# Side-chain recognition between a minibinder and a cytochrome P460 domain protein

The starting design is a 64-residue minibinder that lays a helix and parts of three strands against its target, a bacterial cytochrome P460 domain-containing protein. Every structure and binding outcome here comes from computation, not measurement.

Target sequence: MKKTALLLLGLLSAGAATAAENQVRYPQGFRSWYHVKSMVIMPGHPLANPFGGIHHVYANYKALQGLKTGRYPKGAVFVFDLWDYAEDNHALVEKQRKLIGVMEHDDQRFAATGGWGFEGFGGGKPNKRLVTDGGKGCFECHQAREDHRYVFSELRD

Starting design: MKITVLYRDENGNVVEAEMELEKVKDPITGRRRWEIVSVKPLGIVEADEEEIMVASLPVLFIYQ

Predicted complex (target, then binder):
Amino acid sequence: MKKTALLLLGLLSAGAATAAENQVRYPQGFRSWYHVKSMVIMPGHPLANPFGGIHHVYANYKALQGLKTGRYPKGAVFVFDLWDYAEDNHALVEKQRKLIGVMEHDDQRFAATGGWGFEGFGGGKPNKRLVTDGGKGCFECHQAREDHRYVFSELRD
Amino acid sequence: MKITVLYRDENGNVVEAEMELEKVKDPITGRRRWEIVSVKPLGIVEADEEEIMVASLPVLFIYQ
Repeated sequence: MKKTALLLLGLLSAGAATAAENQVRYPQGFRSWYHVKSMVIMPGHPLANPFGGIHHVYANYKALQGLKTGRYPKGAVFVFDLWDYAEDNHALVEKQRKLIGVMEHDDQRFAATGGWGFEGFGGGKPNKRLVTDGGKGCFECHQAREDHRYVFSELRD
Repeated sequence: MKITVLYRDENGNVVEAEMELEKVKDPITGRRRWEIVSVKPLGIVEADEEEIMVASLPVLFIYQ
């Protein structure tokens, strides 16, 4: 009786976790991951408003394995970390984070978008999700990289 | 490839535009990458900064 009631409570918790599991997870601690590349989008670039800034791409260990082998494990994550900048004494200095973009690999949860969940967090804040179409628009661009499992990043050695 | 985006122009108008993306050879690294090779304005629309980011975030992901 008591063990059966505990199992039912576990199932209810799993139900709530299932709803949260269908979202791209916030990438806690991503600043300590492998740095893949940086880029500055300057005035005059087609995306300069609103995406002008300095950005860094990070890959967790599983995403780094994917970059090396062409095969991405479940839980591989890329983060696109976009910052505004200013010039200070002929150096470009990061100011405020504008957003982070996140790709999370899971062939089951994100089957509709090639095994990748796509999300953006305004200001890098967990409560400010930017993707409203289930990642379909992001995936349309990424379909052009089907031959690299829909990933644009490449390792530079 | 073509994709519709929003951006704010120099006059403060929110512009709906078609961007064309092509694979190009990076002149520094020699590796292939995606590039926005043309932008075709389609018209002026009403949108706030968040709506512009939402509409155009897909293209930003090509720099992932």

The end of the binder's helix makes the most extensive contact. Its L60 meets target F51, F80 and L99, its F61 lies among target residues including M103 and F118, and its Y63 and terminal Q64 add hydrogen bonds. From the strands, binder M19, I36 and V39 gather around target P46, while binder R31 forms a salt bridge with target E154. Each variant is compared with the current lead, the best design up to that point.

## 1. P58V

Binder P58, in the helix, rests against target G137 and C138. The P58V variant is predicted to lose affinity and is set aside. It yields no reliable pose, so a poor fit for the branched valine is only a conjecture.

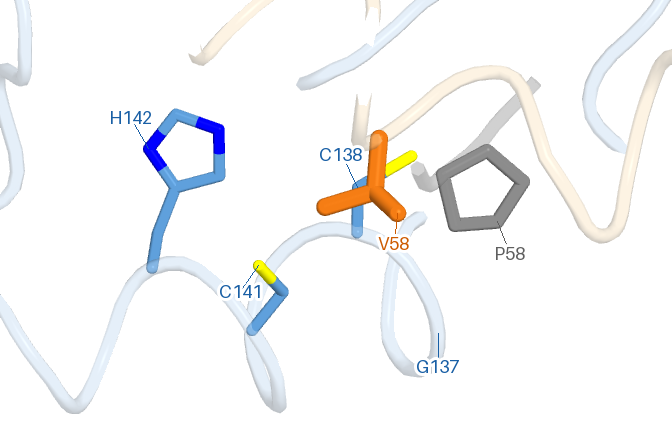
P58V beside target G137, C138, C141 and H142, with the old side chain gray, the new one orange and the target's residues blue. These views use one predicted model apiece and draw its polar contacts as dashes; the discussion ignores those that don't recur across predictions.

## 2. I52E

Binder I52, earlier in the helix, touches target P50. The prediction flags I52E for a possible affinity loss, and isoleucine stays. The modelled complex is too uncertain to read, but a carboxylate is plausibly a poor partner for a nonpolar proline ring.

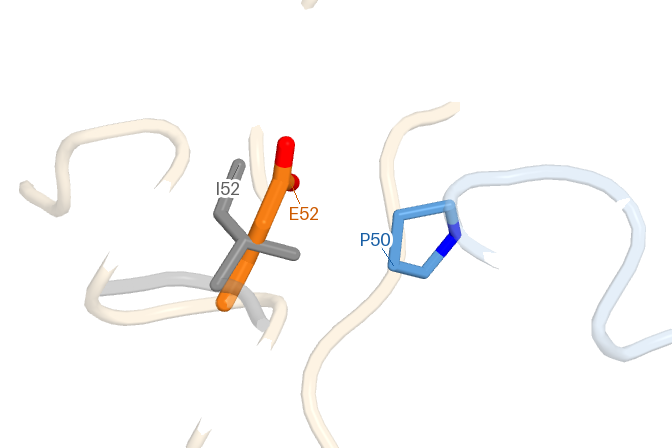
I52E beside target P50.

## 3. M53S and F61T

In the binder's helix, M53 covers target P50 and F51, while F61 contacts target G101, V102, M103, F118, C138 and H142. The computed verdict on M53S with F61T is worsened binding, and neither is kept.

No dependable structure emerges. Both substitutions exchange a large hydrophobic side chain for a small polar one, so either could cost nonpolar contact.

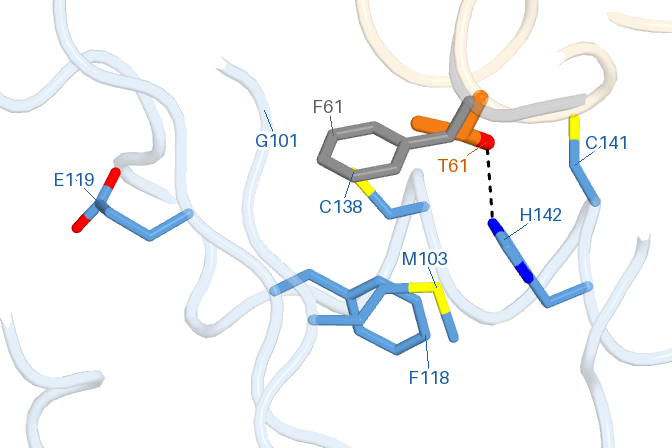
F61T among target G101, M103, F118, E119, C138, C141 and H142.

## 4. I62L

Binder I62 sits in the helix against target C141 and F152. The I62L substitution is predicted to compromise affinity, so the starting design remains the lead. The variant cannot be placed with confidence. Since the two side chains are isomers, the position may be sensitive to where the chain branches.

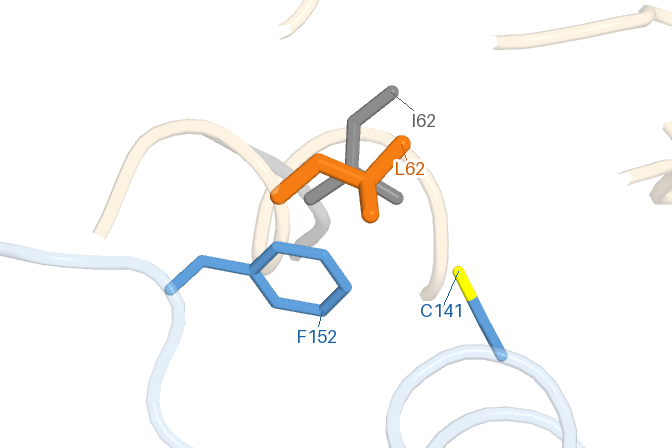
I62L beside target C141 and F152.

## 5. I3K and E35K

Binder I3, on the first strand, only grazes target G137 and C141, and binder E35, on the third, has no stable target contact. Against the current lead, predicted binding with I3K and E35K is far stronger. Both are carried forward.

Binder K3 now forms a salt bridge with target E140 and a hydrogen bond to the backbone of target G137, whereas binder K35 finds no lasting partner. This suggests K3 as the main contributor, though neither substitution is tested alone and both make the binder more positive.

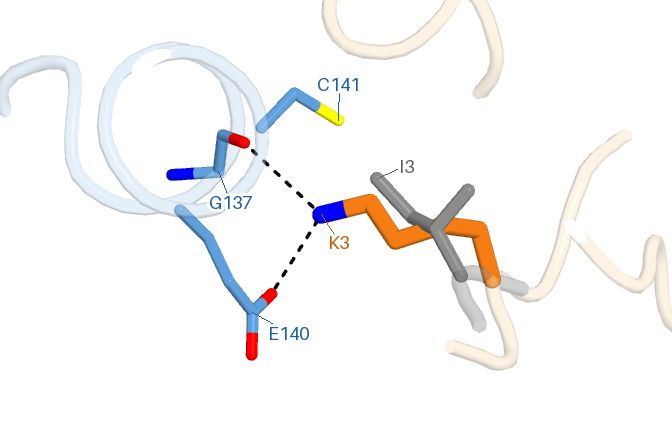
I3K beside target G137, E140 and C141.

## 6. T29I

Binder T29 lies in a loop and makes no persistent target contact in the current lead. In the modelled complex, the T29I variant binds far less favorably, and threonine is retained.

The isoleucine merely brushes target R156. Elsewhere, binder R32 loses its backbone hydrogen bond to target R145, binder R31 loses packing against target E154, and binder K23 approaches the like charge of target R145. The penalty may therefore come from a shift around the loop.

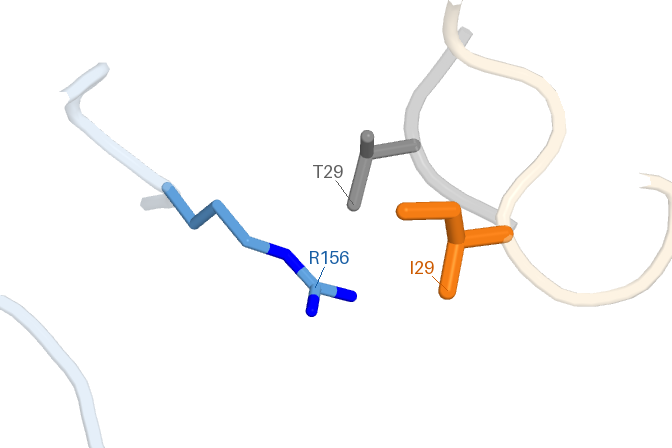
T29I near target R156, with the old binder laid onto the new pose.

## 7. R32D

Binder R32, on the third strand, forms a salt bridge with target D147 and hydrogen-bonds through its backbone to target R145. The R32D variant is expected to gain affinity and becomes the current lead.

The salt bridge disappears, the backbone bond persists, and binder R31 gains a hydrogen bond to target H148. Removing a positive charge near target R145 may be worth more than the lost ion pair.

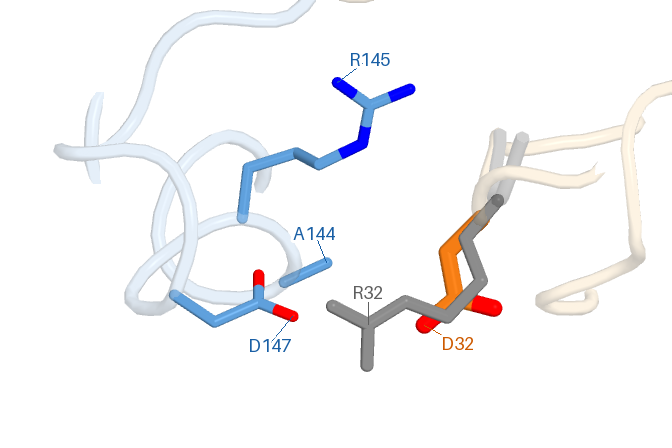
R32D beside target A144, R145 and D147.

## 8. V54L and Q64N

Binder V54, in the helix, touches target L130. The binder's last residue, Q64, meets target M103 and makes backbone hydrogen bonds with target S153. The prediction flags V54L with Q64N for a possible large affinity loss, and the pair is dropped.

Binder L54 contacts target V131 and T132 instead of L130. Binder N64 keeps the glutamine's contacts and adds target F80. The bulkier leucine or the shorter amide could be at fault, but the contacts do not settle which.

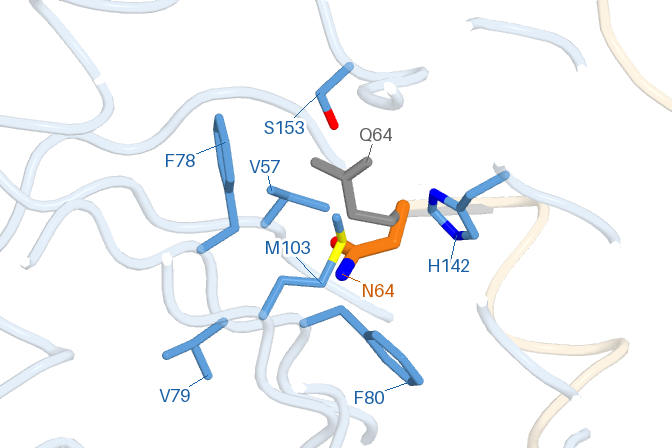
Q64N among target V57, F78, V79, F80, M103, H142 and S153.

## 9. L21F and V59I

Binder L21, on the second strand, lightly touches target C141, and binder V59, in the helix, leans on target L47. The computed verdict on L21F with V59I is greatly worsened binding, leaving the lead unchanged.

Binder F21 has no regular target contact. Binder I59 still meets target L47, which loses binder I36 and gains binder V5 as a neighbor. The added bulk may disturb how the helix and strands fit together.

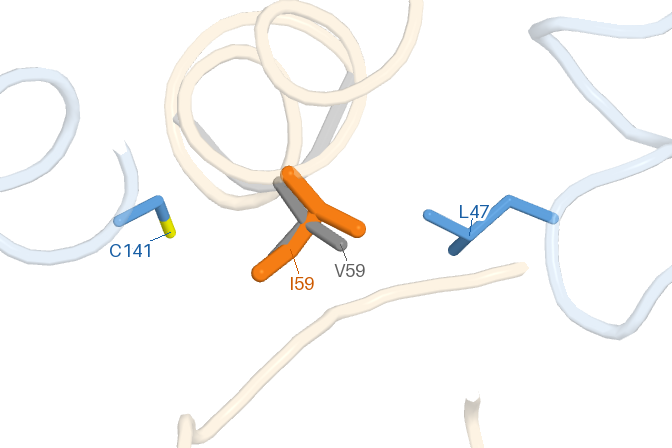
V59I beside target L47 and C141.

## 10. M19I and Y63Q

Binder M19, on the second strand, covers target P46 and L47. In the helix, binder Y63 contacts target M39, I41, H45 and L47, with hydrogen bonds to target H45 and, through its backbone, target K37. Together, M19I and Y63Q are predicted to compromise affinity severely and are discarded.

Binder I19 no longer holds contact with the target, and binder Q63 makes only a backbone hydrogen bond to target H55. Losing both patches of packing probably explains the drop, in unknown proportions.

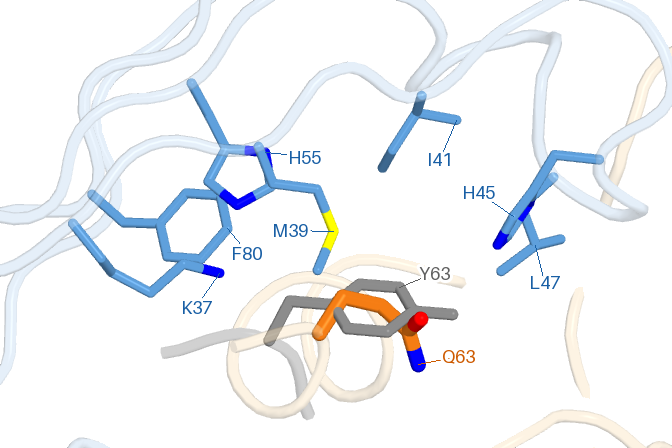
Y63Q among target K37, M39, I41, H45, L47, H55 and F80.

## 11. R31K and P58A

Binder R31, on the third strand, pairs with target E154, hydrogen-bonds to target H148 and lies against the like-charged target R145. Binder P58 meets target G137 and C138. Against the current lead, R31K with P58A gives weaker predicted binding and is not adopted.

Binder K31 keeps the salt bridge but loses the hydrogen bond and the contact with target R145. Binder A58 retains the proline's partners, while binder Y63 slips from target I41. Either arginine's broad guanidinium group or proline's ring may supply a fit that its replacement lacks.

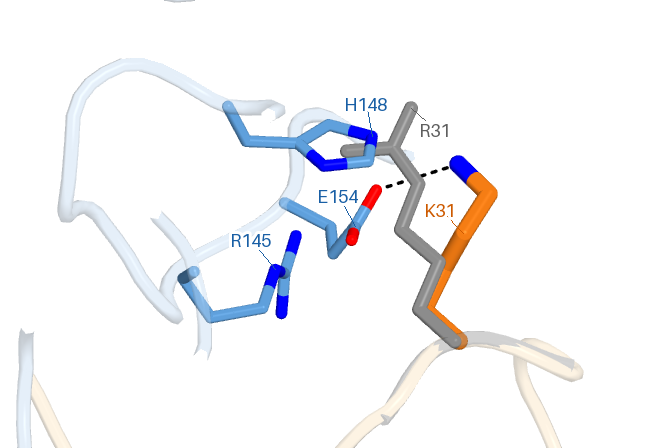
R31K beside target R145, H148 and E154.

## 12. S56N and L60S

The binder's helical S56 and L60 both touch target F51, and L60 also reaches target F80 and L99. In the modelled complex, the variant with S56N and L60S binds far less favorably, so the lead stands.

Binder N56 adds contact with target P50 and a hydrogen bond to the backbone of target N49, but binder S60 falls short of target F80 and L99. The new polar bond probably cannot repay the lost hydrophobic burial.

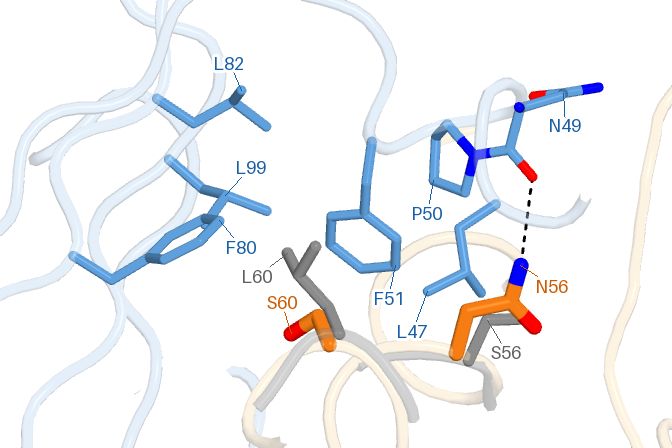
L60S and S56N among target L47, N49, P50, F51, F80, L82 and L99.

## 13. E50I

Binder E50, early in the helix, skims target R129 and L130. The E50I variant is expected to keep about the same affinity and is not carried forward. The isoleucine settles against target L130, but extra nonpolar contact here apparently brings little net benefit.

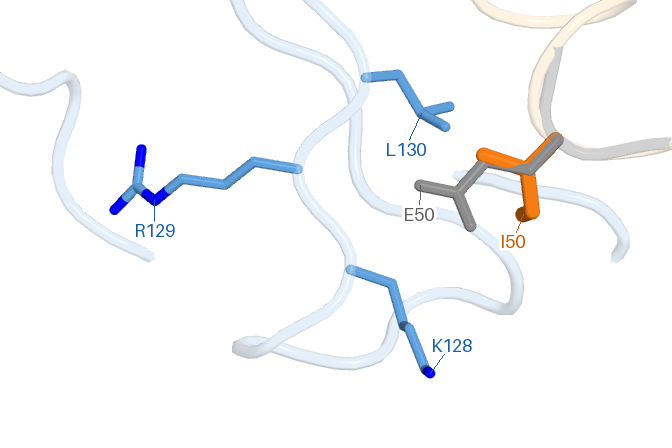
E50I beside target K128, R129 and L130.

## 14. D32V and V54A

Binder D32 bonds through its backbone to target R145, and binder V54 rests on target L130. The prediction flags D32V with V54A for a possible affinity gain, and this variant becomes the current lead.

Both contacts survive. Binder K23 now meets target A144, binder E50 meets target L130, and binder R8 pairs backbone to backbone with target N49, though binder M1 leaves target C141. Valine generally suits strands and alanine suits helices, so either may help by supporting the binder's local structure.

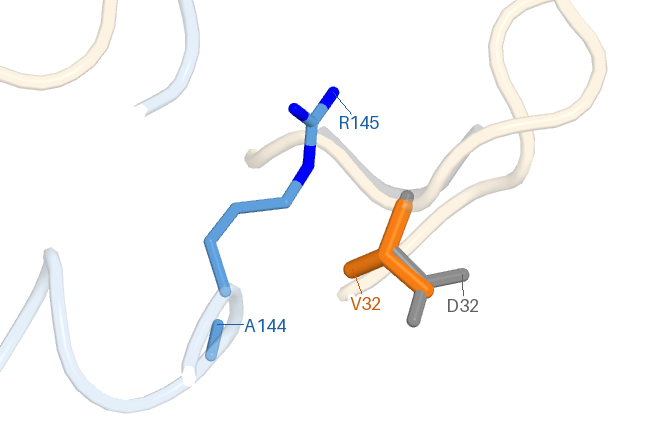
D32V beside target A144 and R145.

## 15. M19W

Binder M19 extends from the second strand onto target P46 and L47. The computed verdict on M19W is worsened binding, and methionine stays.

Tryptophan touches the same two residues, but binder V59 loses target L47, and binder F61 trades target E119 for H142. The rigid indole may crowd a patch that flexible methionine can share with the helix.

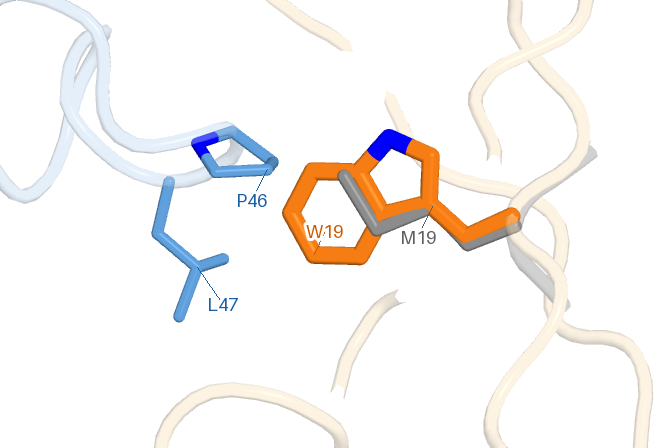
M19W beside target P46 and L47.

## 16. A54K and P58V

In the binder's helix, A54 touches target L130, and P58 touches target G137 and C138. The A54K and P58V substitutions are predicted to compromise affinity sharply, and neither is retained.

Both positions keep their partners, and binder K54 also reaches target T132. Across the interface, however, binder M19 loses target P46 and binder I36 loses target L47, suggesting that the larger side chains shift the binder. P58V is also unfavorable alone in the starting design, so the lysine's share is uncertain.

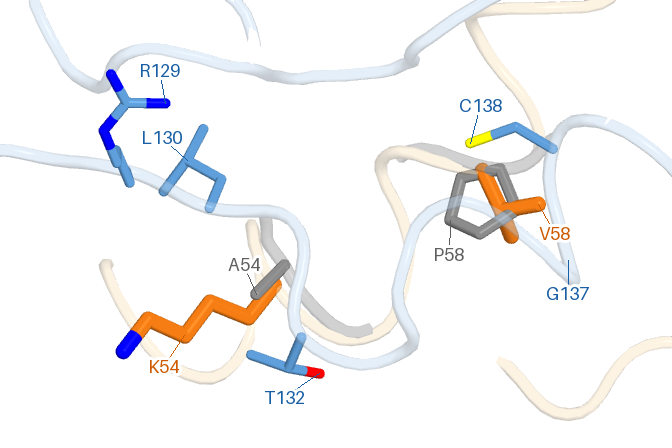
P58V and A54K beside target R129, L130, T132, G137 and C138.

## 17. V32Q and S56W

Binder V32 holds the backbone hydrogen bond to target R145, and binder S56 lies against target F51. Compared with the current lead, V32Q with S56W gives far weaker predicted binding and is set aside.

Binder Q32 preserves the bond. Binder W56 spreads over target L47, P50 and F51, while binder M19 loses target P46 and L47, and binder R8 loses its backbone pairing with target N49. The tryptophan may wedge the strands away from this target loop.

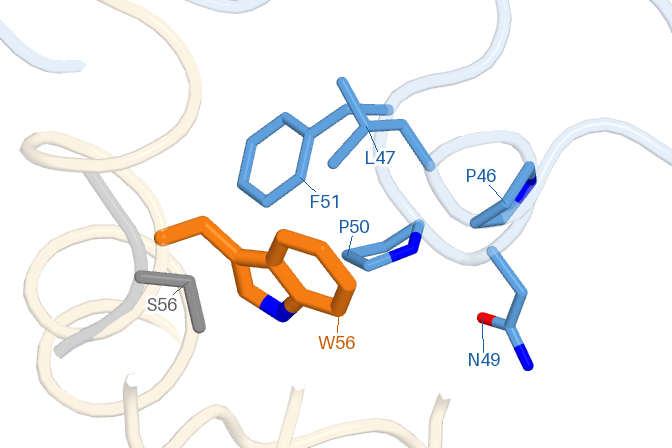
S56W among target P46, L47, N49, P50 and F51.

## 18. L21P and E49F

Binder L21, on the second strand, makes glancing contact with target C141, as binder E49, in the helix, does with target P50. In the modelled complex, the variant with L21P and E49F binds far less favorably and is dropped.

Binder F49 lies against target P50, but binder P21 has no consistent target partner, and nearby binder K23 loses target A144. Proline lacks the amide hydrogen used in strand pairing, so a distorted sheet is a plausible cause.

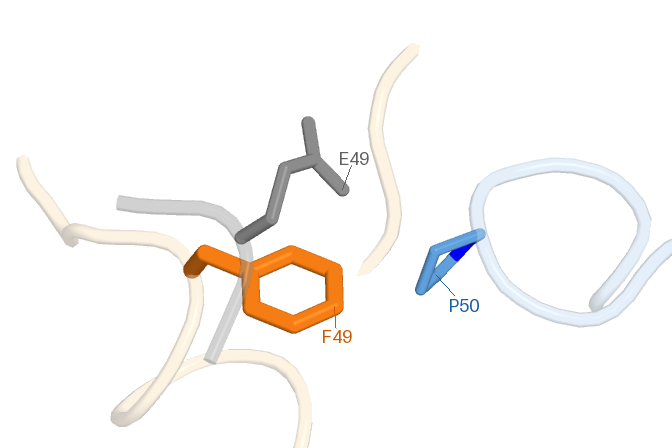
E49F beside target P50.

## The resulting design

The best design overall is variant 14, which is predicted to bind far better than the start. It differs from the start by I3K, R32V, E35K and V54A.

Final design: MKKTVLYRDENGNVVEAEMELEKVKDPITGRVRWKIVSVKPLGIVEADEEEIMAASLPVLFIYQ

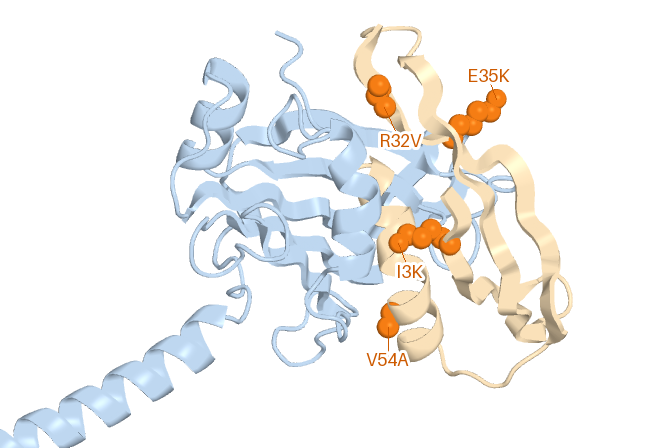
The whole final complex, with the target pale blue, the binder pale orange and the side chains that differ from the start as orange spheres.

## What this target asks of a binder

The predictions favor a hydrophobic helix end with closely fitted side chains: binder L60 against target F51, F80 and L99, binder F61 against target M103 and F118, and isoleucine rather than leucine at binder position 62. Binder Y63 combines aromatic packing with a hydrogen bond to target H45, and binder Q64 bonds to target S153. Earlier in the helix, nonpolar I52 and M53 cover target P50, and proline is preferred at position 58. Several of these preferences rest on paired substitutions and remain inferences.

Around this core, the predictions favor a lysine at binder position 3 facing target E140, an arginine at 31 facing target E154 and H148, a methionine at 19 over target P46 and L47, and a threonine in the loop at 29. Binder position 32 holds target R145 through its backbone and does not need a salt bridge.

The predictions disfavor variants that put small or polar residues in place of the hydrophobic anchors, add bulk at binder positions 19, 21, 54, 56 or 59, or place proline at 21 in the second strand. A new local contact tends to bring no predicted gain when established contacts elsewhere are lost.